The target is the beta-hydroxyacyl-(acyl-carrier-protein) dehydratase FabA/FabZ from Arcobacteraceae.

Target sequence: MKLFKNLFEVLEKSENYYKVKLANKEHPVFKAHFPQNEILPGFMQIDIISDILNHKIITISKVKFISIIKPEDIIEYYITCVNVSKYKIIIKSENKKISEITYEI

Starting minibinder sequence: MINRWRVDYTKIKRDGKDYVLVTVYKNGEEVDGHEFELDKDAERLAIDLAFAYAMPGAIATIRTLDGEEIEIKEPTLEKYLEVMKRFQ

This is the structural model for those sequences.
């Protein structure tokens, strides 16, 4: 799966934190899924992780998808290194948890 | 070497109410479950979970309410949209 060009923009970053803004509704991803009810496919949240952290994910250990993500949403990736090869990401929007992904590299 | 995931999307009845259960199996073992009251978002969750678990080159299967199984191996946007249409 190849992440679409210009799907998101990094607004802020630090050692264990990224803030990104999603593309507007005219982006191909949102035009395809779906007009008048544009929602980011949940698995693409993981595509973004791989891109911003430059991680090659070899195993997804746990995924929780709690809330949807819409065009122009600003979402925050909170990163915890659980051990040498395992990461836990909490994704939030407006101080509300959106999803949780645990994976190994 | 290759993980096999299954995401079941089933209707159950509990205490007189209809619920939708989304259950995740890893290599045949139940590892997660989520219950929804009769809610329209459970189908999207099942599809999203299957595609997420398949992303590192694993294989995920979604089982529909009609008993149809759909295998996910290469989670692309095109395949995601195709599954969304079939699943509904």
């Amino acid at each position: 799966m190849k992440l679409f060009k210009n799907l998101f923009e990094v607004l802020e970053k630090s050692e264990n934190y990224y803030k990104v803004k999603l593309a507007n509704k005219e982006h191909p991803v949102f035009k395809a899924h779906f007009p008048q009810n544009e929602i980011l496919p949940g698995f693409m949240q993981i595509d973004i992780i791989s891109d911003i952290l430059n991680h090659k994910i070899i195993t997804i250990s746990k995924v929780k998808f709690i809330s949807i993500i819409k065009p122009e949403d600003i979402i925050e990736y909170y990163i915890t290194c659980v051990n040498v090869s395992k990461y836990k990401i909490i994704i939030k929007s407006e101080n509300k948890k959106i999803s949780e992904i645990t994976y190994e590299i | 070497m290759i993980n096999r995931w299954r995401v079941d999307y089933t209707k159950i009845k509990r205490d007189g109410k209809d619920y939708v259960l989304v259950t995740v199996y890893k290599n045949g073992e139940e590892v997660d479950g989520h219950e929804f009251e009769l809610d329209k978002d459970a189908e999207r969750l099942a599809i999203d979970l299957a595609f997420a678990y398949a992303m590192p080159g694993a294989i995920a299967t979604i089982r529909t309410l009609d008993g149809e199984e759909i295998e996910i191996k290469e989670p692309t946007l095109e395949k995601y949209l195709e599954v969304m249409k079939r699943f509904q």

Every structure and outcome described here comes from prediction, and none has been measured.

## Step 1: Position 49

In the binder's first helix, Leu49 to Ala trims a side chain that rests on target Val63 and Phe65. The variant ranks better and becomes the working design. Ala49 only grazes those residues, and binder Phe51 leaves target Phe43, but binder Trp5, His34 and Asp41 now reach target Ser61, Lys64 and Ile68, respectively. The smaller side chain probably lets the binder settle closer along the target's strand.

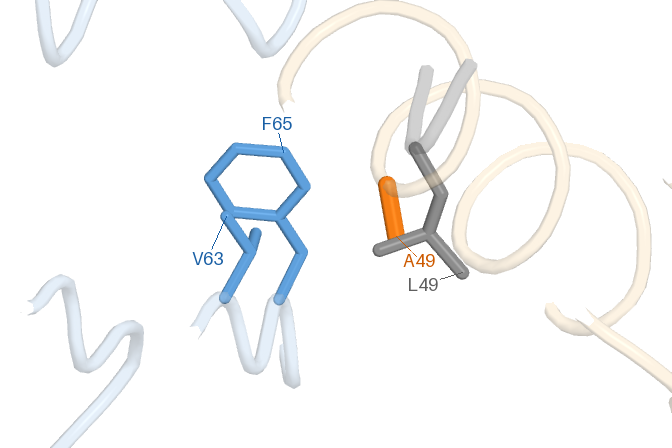
Leu49 to Ala beside target Val63 and Phe65, with the old side chain gray, the new one orange and target residues blue. In every panel, a dashed line is a polar contact in that particular model; the text goes by what most predictions agree on, which may be fewer bonds.

## Step 2: Positions 53, 55 and 87

Three binder changes come together: Tyr53 to Asn, Met55 to Glu and Phe87 to Tyr. Tyr53 lies against target Ile60, Lys62 and Val63 and hydrogen-bonds to the Val63 backbone. Met55 touches target Phe43, Ile46 and Ile60, while the Phe87 backbone bonds to target Asn37.

The result ranks far worse, with no reliable placement on the target. Putting polar groups at 53 and 55 against a largely hydrophobic patch is a plausible cause, though neither change is tested alone.

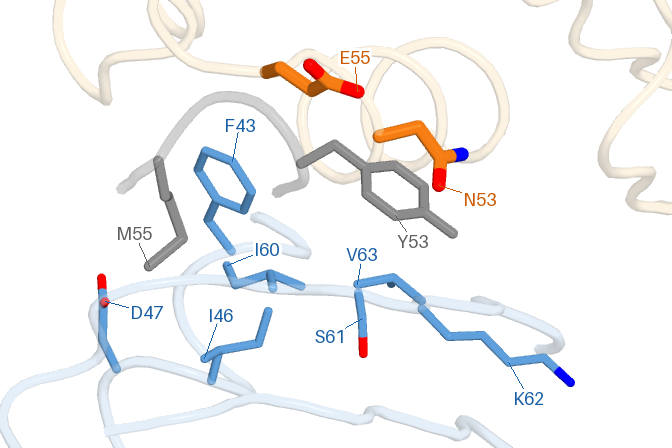
Tyr53 to Asn and Met55 to Glu, with target Phe43, Ile46, Ile60 and Val63.

## Step 3: Position 80

Tyr80 to Arg replaces a ring in the binder's second helix that sits against target His33, Pro41 and Phe43. This ranks far worse. Arg80 keeps the Phe43 contact and forms a salt bridge with target Asp47, but loses the other two, and binder Leu81 slips off target Ala32 and Phe34. A charge pair apparently cannot replace the ring's packing.

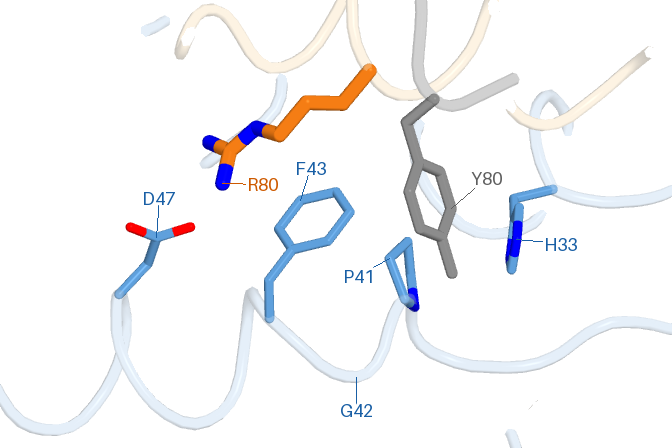
Tyr80 to Arg among target His33, Pro41, Phe43 and Asp47.

## Step 4: Position 48

Asp48 to Glu lengthens an acid in the binder's first helix that hydrogen-bonds to the backbone of target Gly42 and touches Gly42 and Phe65. The ranking is about the same, so Asp stays. Glu48 preserves the hydrogen bond and the Phe65 contact, suggesting that either carboxylate can serve this stretch of backbone.

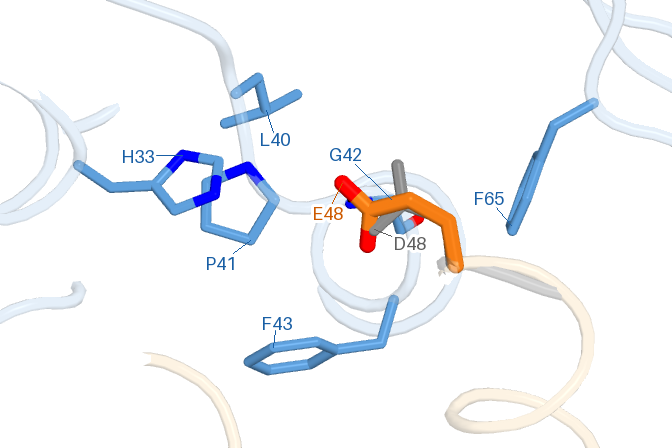
Asp48 to Glu near target Pro41, Gly42 and Phe65.

## Step 5: Position 87

Near the end of the binder, Phe87 to Trp enlarges a residue whose backbone hydrogen-bonds to target Asn37. The variant ranks roughly level and is not kept. Trp87 makes no consistent target contact, so that bond seems to contribute little.

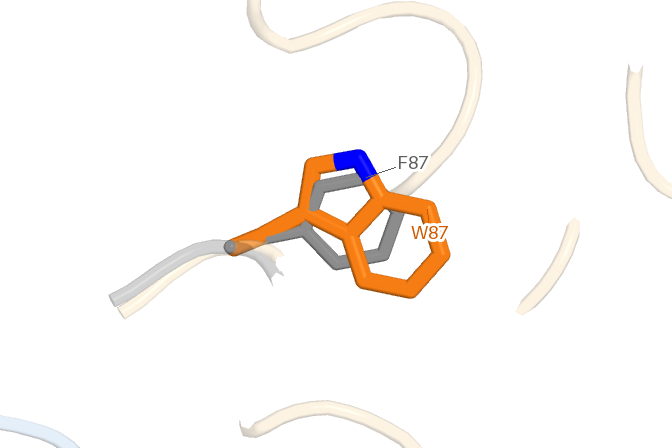
Phe87 to Trp, with no target residue close enough to draw.

## Step 6: Positions 49, 52 and 77

This step combines Ala49 to Phe, Ala52 to Arg and Leu77 to Phe. Both binder alanines face target Val63 and Phe65, Ala52 more snugly, and Leu77 meets target Leu3 and Met44. The combination ranks far worse and yields no dependable bound arrangement. Two bulky residues may prop the first helix away from the strand, although the change at 77 could also contribute.

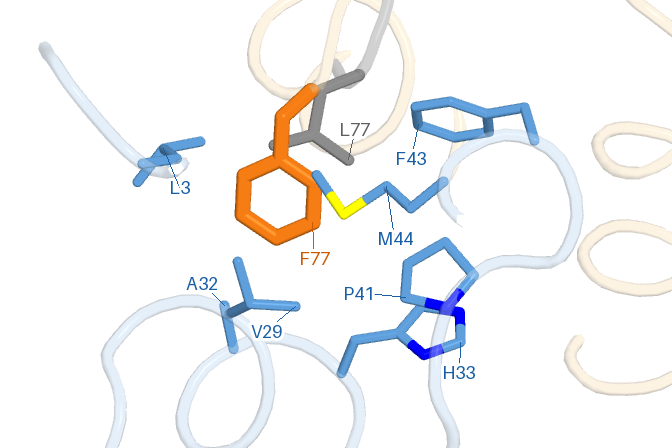
Leu77 to Phe, with surrounding target residues including Leu3, Phe43 and Met44.

## Step 7: Positions 48 and 81

Asp48 to Leu removes the binder's acid at target Gly42, and Leu81 to Met alters a contact with target Ala32, His33 and Phe34. Together they rank far worse, and the binder's position becomes uncertain. A leucine side chain cannot hydrogen-bond to the Gly42 backbone, making it the likelier cause, but the two effects are not separated.

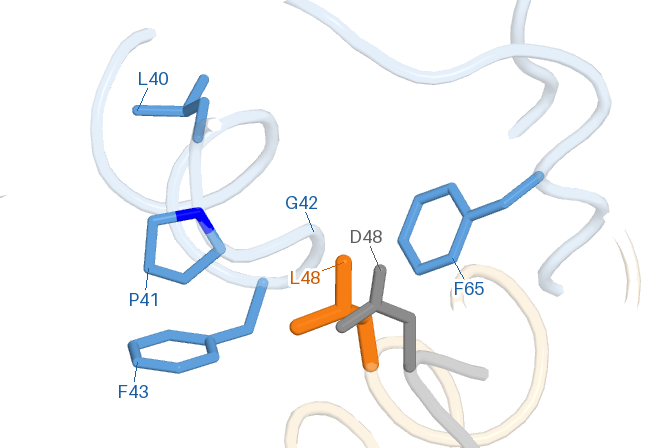
Asp48 to Leu near target Gly42 and Phe65, with the variant overlaid on the working design's pose.

## Step 8: Positions 32, 49 and 77

The binder changes are Asp32 to Glu, Ala49 to Glu and Leu77 to Ser. Asp32 touches target Lys62 and pairs with Lys64, Ala49 skims target Val63 and Phe65, and Leu77 leans on target Leu3 and Met44.

The variant ranks far worse. Glu32 forms salt bridges with both lysines, and Glu49 lies along target Val63 through Phe65, bonding to the Phe65 backbone. Ser77, however, scarcely reaches target Met44. Burying an acid at 49 or giving up hydrophobic packing at 77 may outweigh the added polar contacts.

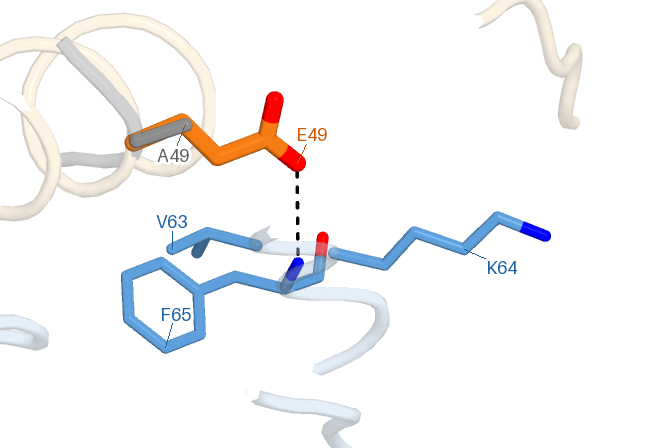
Ala49 to Glu beside target Val63, Lys64 and Phe65.

## Step 9: Positions 48, 53 and 77

Asp48 to Phe and Tyr53 to Val replace the binder side chains that bond to the target backbone at Gly42 and Val63. Leu77 to Trp adds bulk beside target Leu3 and Met44. This set ranks far worse, and no convincing complex emerges. Neither Phe nor Val can supply those hydrogen bonds, and Trp may crowd its site, so any of the three could be responsible.

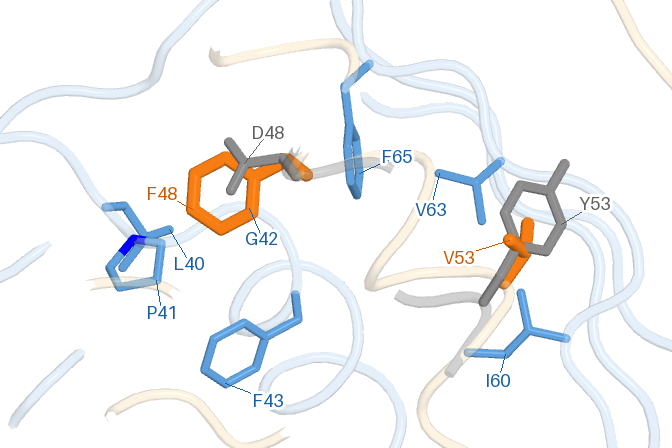
Asp48 to Phe and Tyr53 to Val, overlaid on the working design's pose near target Gly42, Ile60, Val63 and Phe65.

## Step 10: Position 45

Leu45 to Gly removes a side chain in the binder's first helix that spans target Phe65, Ile66, Ser67 and Ile68. On its own, this change ranks far worse. Only a faint contact with Phe65 remains at that position. The loss of broad nonpolar packing is the likely reason, and glycine may also loosen the helix.

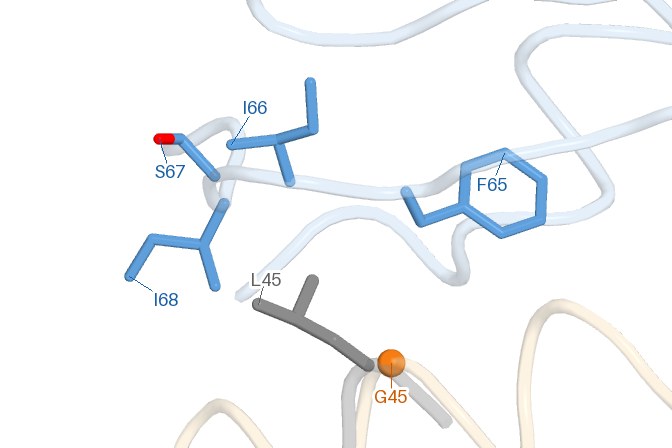
Leu45 to Gly opposite target Phe65, Ile66, Ser67 and Ile68.

## Step 11: Positions 33 and 36

On the binder's third strand, Gly33 to Ser and Phe36 to Leu alter residues that just brush target Lys64 and Phe65, respectively. The pair ranks better, and both enter the working design. Ser33 remains at the fringe of Lys64, while Leu36 fits against target Ile66. That new aliphatic contact may explain the gain, but serine could also help by steadying the strand.

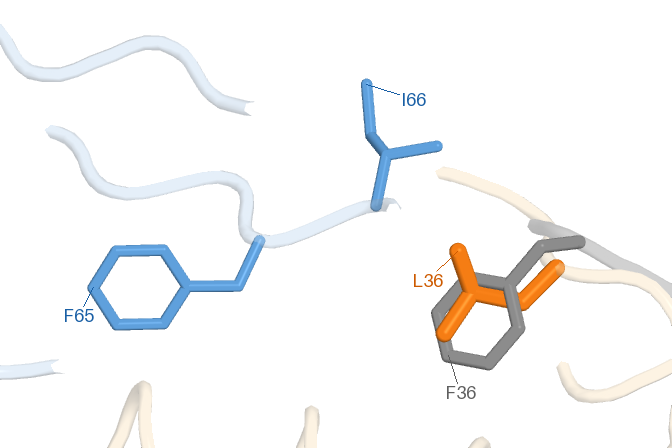
Phe36 to Leu beside target Phe65 and Ile66.

## Step 12: Positions 44, 55 and 80

Arg44 to Glu, Met55 to Arg and Tyr80 to Gly affect three parts of the binder. Arg44 rests on target Ile39, Met55 on target Phe43 and Ile46, and Tyr80 on target His33, Pro41 and Phe43.

The design ranks far worse. Glu44 gains a hydrogen bond to target His33 and Arg55 a salt bridge to target Asp47, but Gly80 hardly meets Phe43. Given step 3, losing the ring is a reasonable explanation, though it is not isolated here.

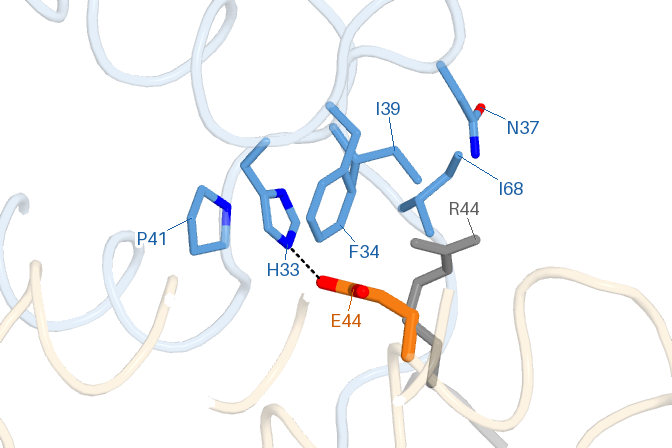
Arg44 to Glu near target His33, Asn37 and Ile39.

## Step 13: Positions 32, 80 and 84

Here the binder takes Asp32 to Trp, Tyr80 to Asn and Met84 to His. Asp32 engages target Lys62 and Lys64, Tyr80 covers target His33, Pro41 and Phe43, and Met84 touches target Phe34. The variant ranks far worse and cannot be placed with confidence. Removing a salt-bridging acid while making two packing residues more polar probably disrupts both sides of the interface.

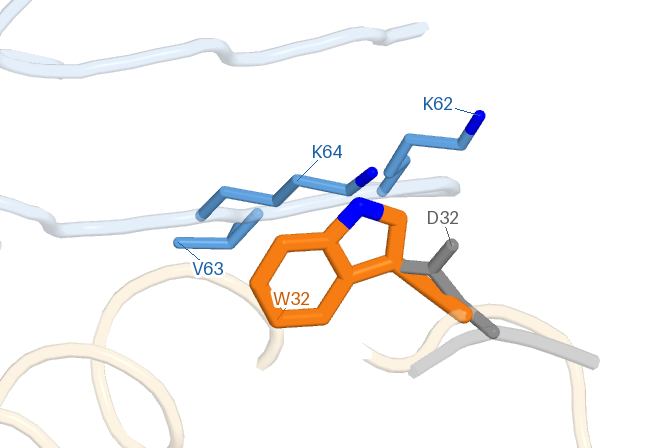
Asp32 to Trp beside target Lys62, Val63 and Lys64, overlaid on the working design's pose.

## Step 14: Position 36

Leu36 to Tyr puts a ring back at the binder position that contacts target Ile66. It ranks worse, so Leu stays. Like the earlier Phe, Tyr36 only brushes target Phe65, and the salt bridge from binder Asp32 to target Lys64 also disappears. This edge seems to suit a compact aliphatic side chain better than an aromatic one.

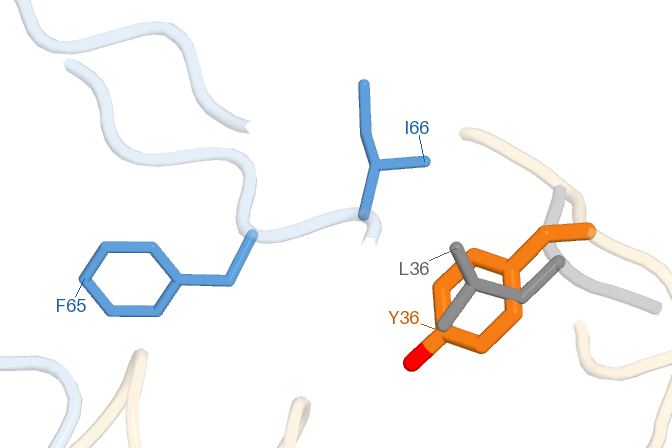
Leu36 to Tyr beside target Phe65 and Ile66.

## Step 15: Positions 19, 34 and 56

Tyr19 to Lys, His34 to Tyr and Pro56 to Ala are made together. Binder Tyr19 has no lasting target contact, His34 lies against target Lys64, and the loop residue Pro56 touches target Ile58, Thr59 and Ile60.

The trio ranks better and is carried forward. Lys19 stays clear of the target, Tyr34 keeps Lys64, and Ala56 keeps Ile58 and Thr59. Target Ile60 now meets binder Met55 in place of Tyr53 and Pro56. Tyrosine may cover the lysine's carbon chain more fully, or alanine may relax the loop, but the contacts offer no clear explanation.

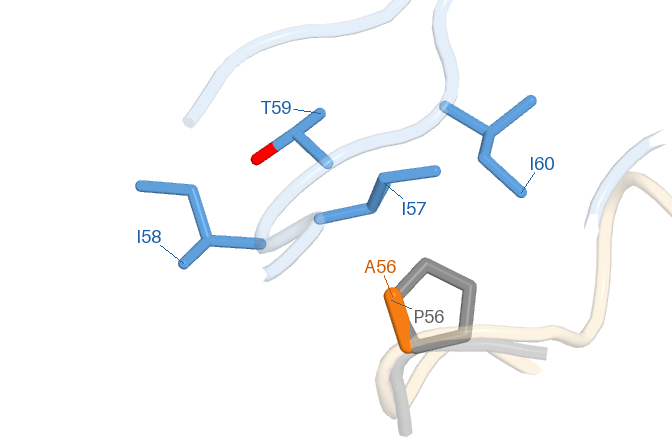
Pro56 to Ala alongside target Ile57, Ile58, Thr59 and Ile60.

## Step 16: Positions 34, 48 and 81

The changes are Tyr34 to Asp, Asp48 to Tyr and Leu81 to Ser. In the working design, Tyr34 touches target Lys64, Asp48 bonds to target Gly42, and Leu81 covers target Ala32, His33 and Phe34.

This variant ranks far worse. Each new residue finds a polar partner on the target: Asp34 pairs with Lys64, Tyr48 bonds to the Leu40 backbone, and Ser81 bonds to His33. These gains apparently fail to repay the lost packing and the Gly42 hydrogen bond.

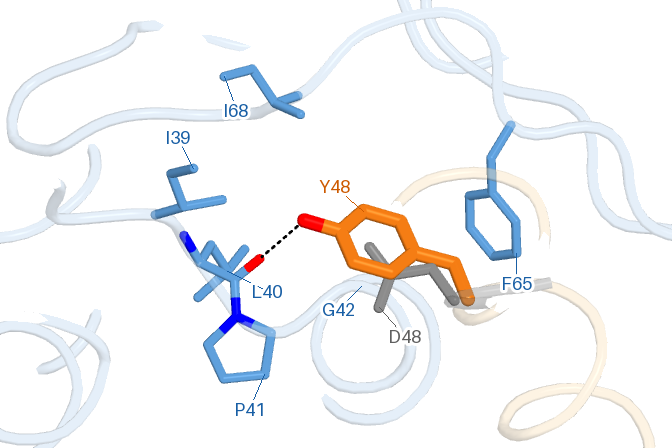
Asp48 to Tyr among target Leu40, Gly42 and Phe65.

## Step 17: Positions 34 and 49

Tyr34 to Lys replaces the binder's ring on target Lys64, and Ala49 to Gln extends a residue in light contact with target Val63 and Phe65. The pair ranks far worse. Both new residues hydrogen-bond to the target backbone at Phe65, and Gln49 also at Val63, while binder Leu36 loses target Ile66. Extra bulk at 49 would fit the earlier results, though a positive charge near Lys64 may also hurt.

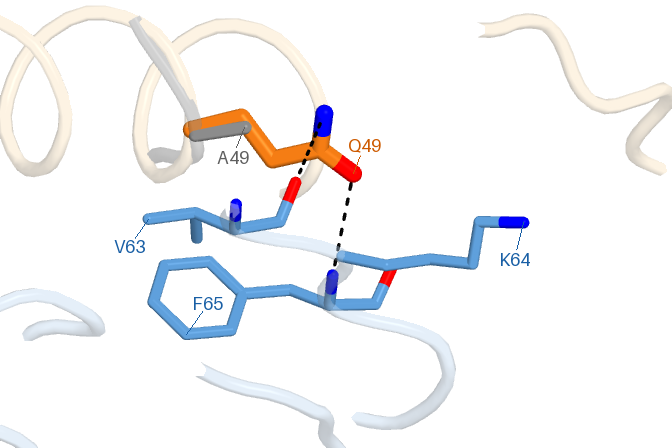
Ala49 to Gln against target Val63, Lys64 and Phe65.

## Step 18: Positions 19 and 87

Lys19 to Tyr restores a binder residue outside the interface, and Phe87 to Tyr alters the one whose backbone bonds to target Asn37. The ranking is essentially unchanged, and neither is adopted. Neither tyrosine holds a target contact. Both positions look tolerant, which suggests that the gain in step 15 comes from 34, 56 or both.

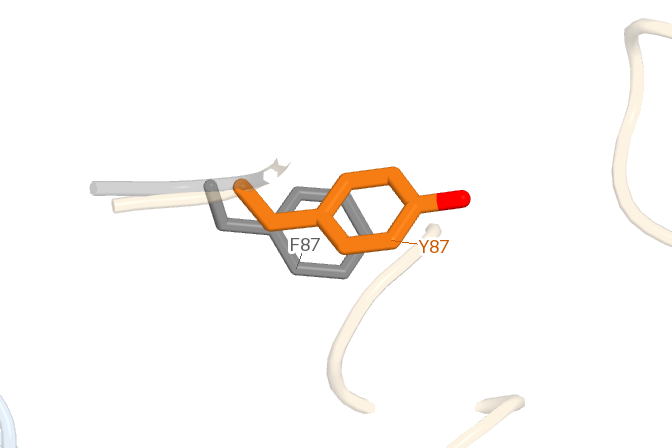
Phe87 to Tyr, with no target residue near enough to show.

## The resulting design

The best design is the one from step 15, which carries Tyr19 to Lys, Gly33 to Ser, His34 to Tyr, Phe36 to Leu, Leu49 to Ala and Pro56 to Ala. It ranks far better than the start, and its interface is predicted with confidence.

Final sequence: MINRWRVDYTKIKRDGKDKVLVTVYKNGEEVDSYELELDKDAERLAIDAAFAYAMAGAIATIRTLDGEEIEIKEPTLEKYLEVMKRFQ

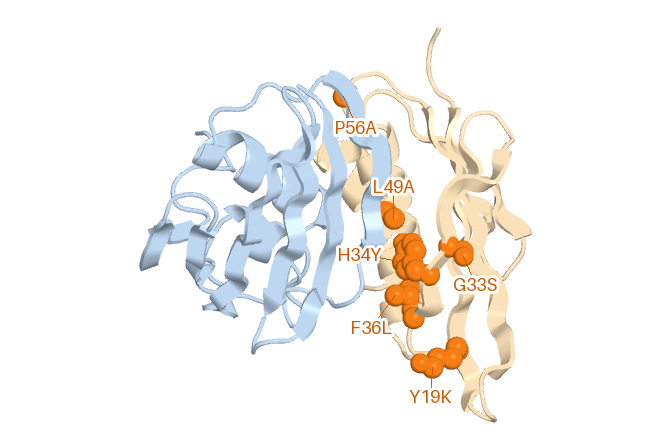
The whole final complex, with the target pale blue, the binder pale orange and side chains that differ from the start as orange spheres.

## What the predictions favor

The predictions favor a first helix that lies close against target Val63 and Phe65, with small residues at binder positions 49 and 52 and Leu45 spanning target Phe65 through Ile68. Binder position 48 does best with an acid, Asp or Glu, that reaches the backbone of target Gly42. On the second helix, they favor the ring of Tyr80 against target His33, Pro41 and Phe43. Single changes most directly support Leu45, Ala49 and Tyr80, along with Leu36 beside target Ile66.

Evidence for the rest comes from combined changes and is less certain. It favors hydrophobic side chains at binder positions 55, 77, 81 and 84, Tyr53 bonded to the backbone of target Val63, and Asp32 and Tyr34 at target Lys64.

The changes to avoid are added bulk at binder position 49, a ring at 36, and loss of the large side chains at 45 and 80 or, probably, the acid at 48. Variants that trade hydrophobic packing for new salt bridges or hydrogen bonds repeatedly rank far worse, so predicted binding is best served by keeping the close nonpolar fit and the existing bonds to the target's backbone.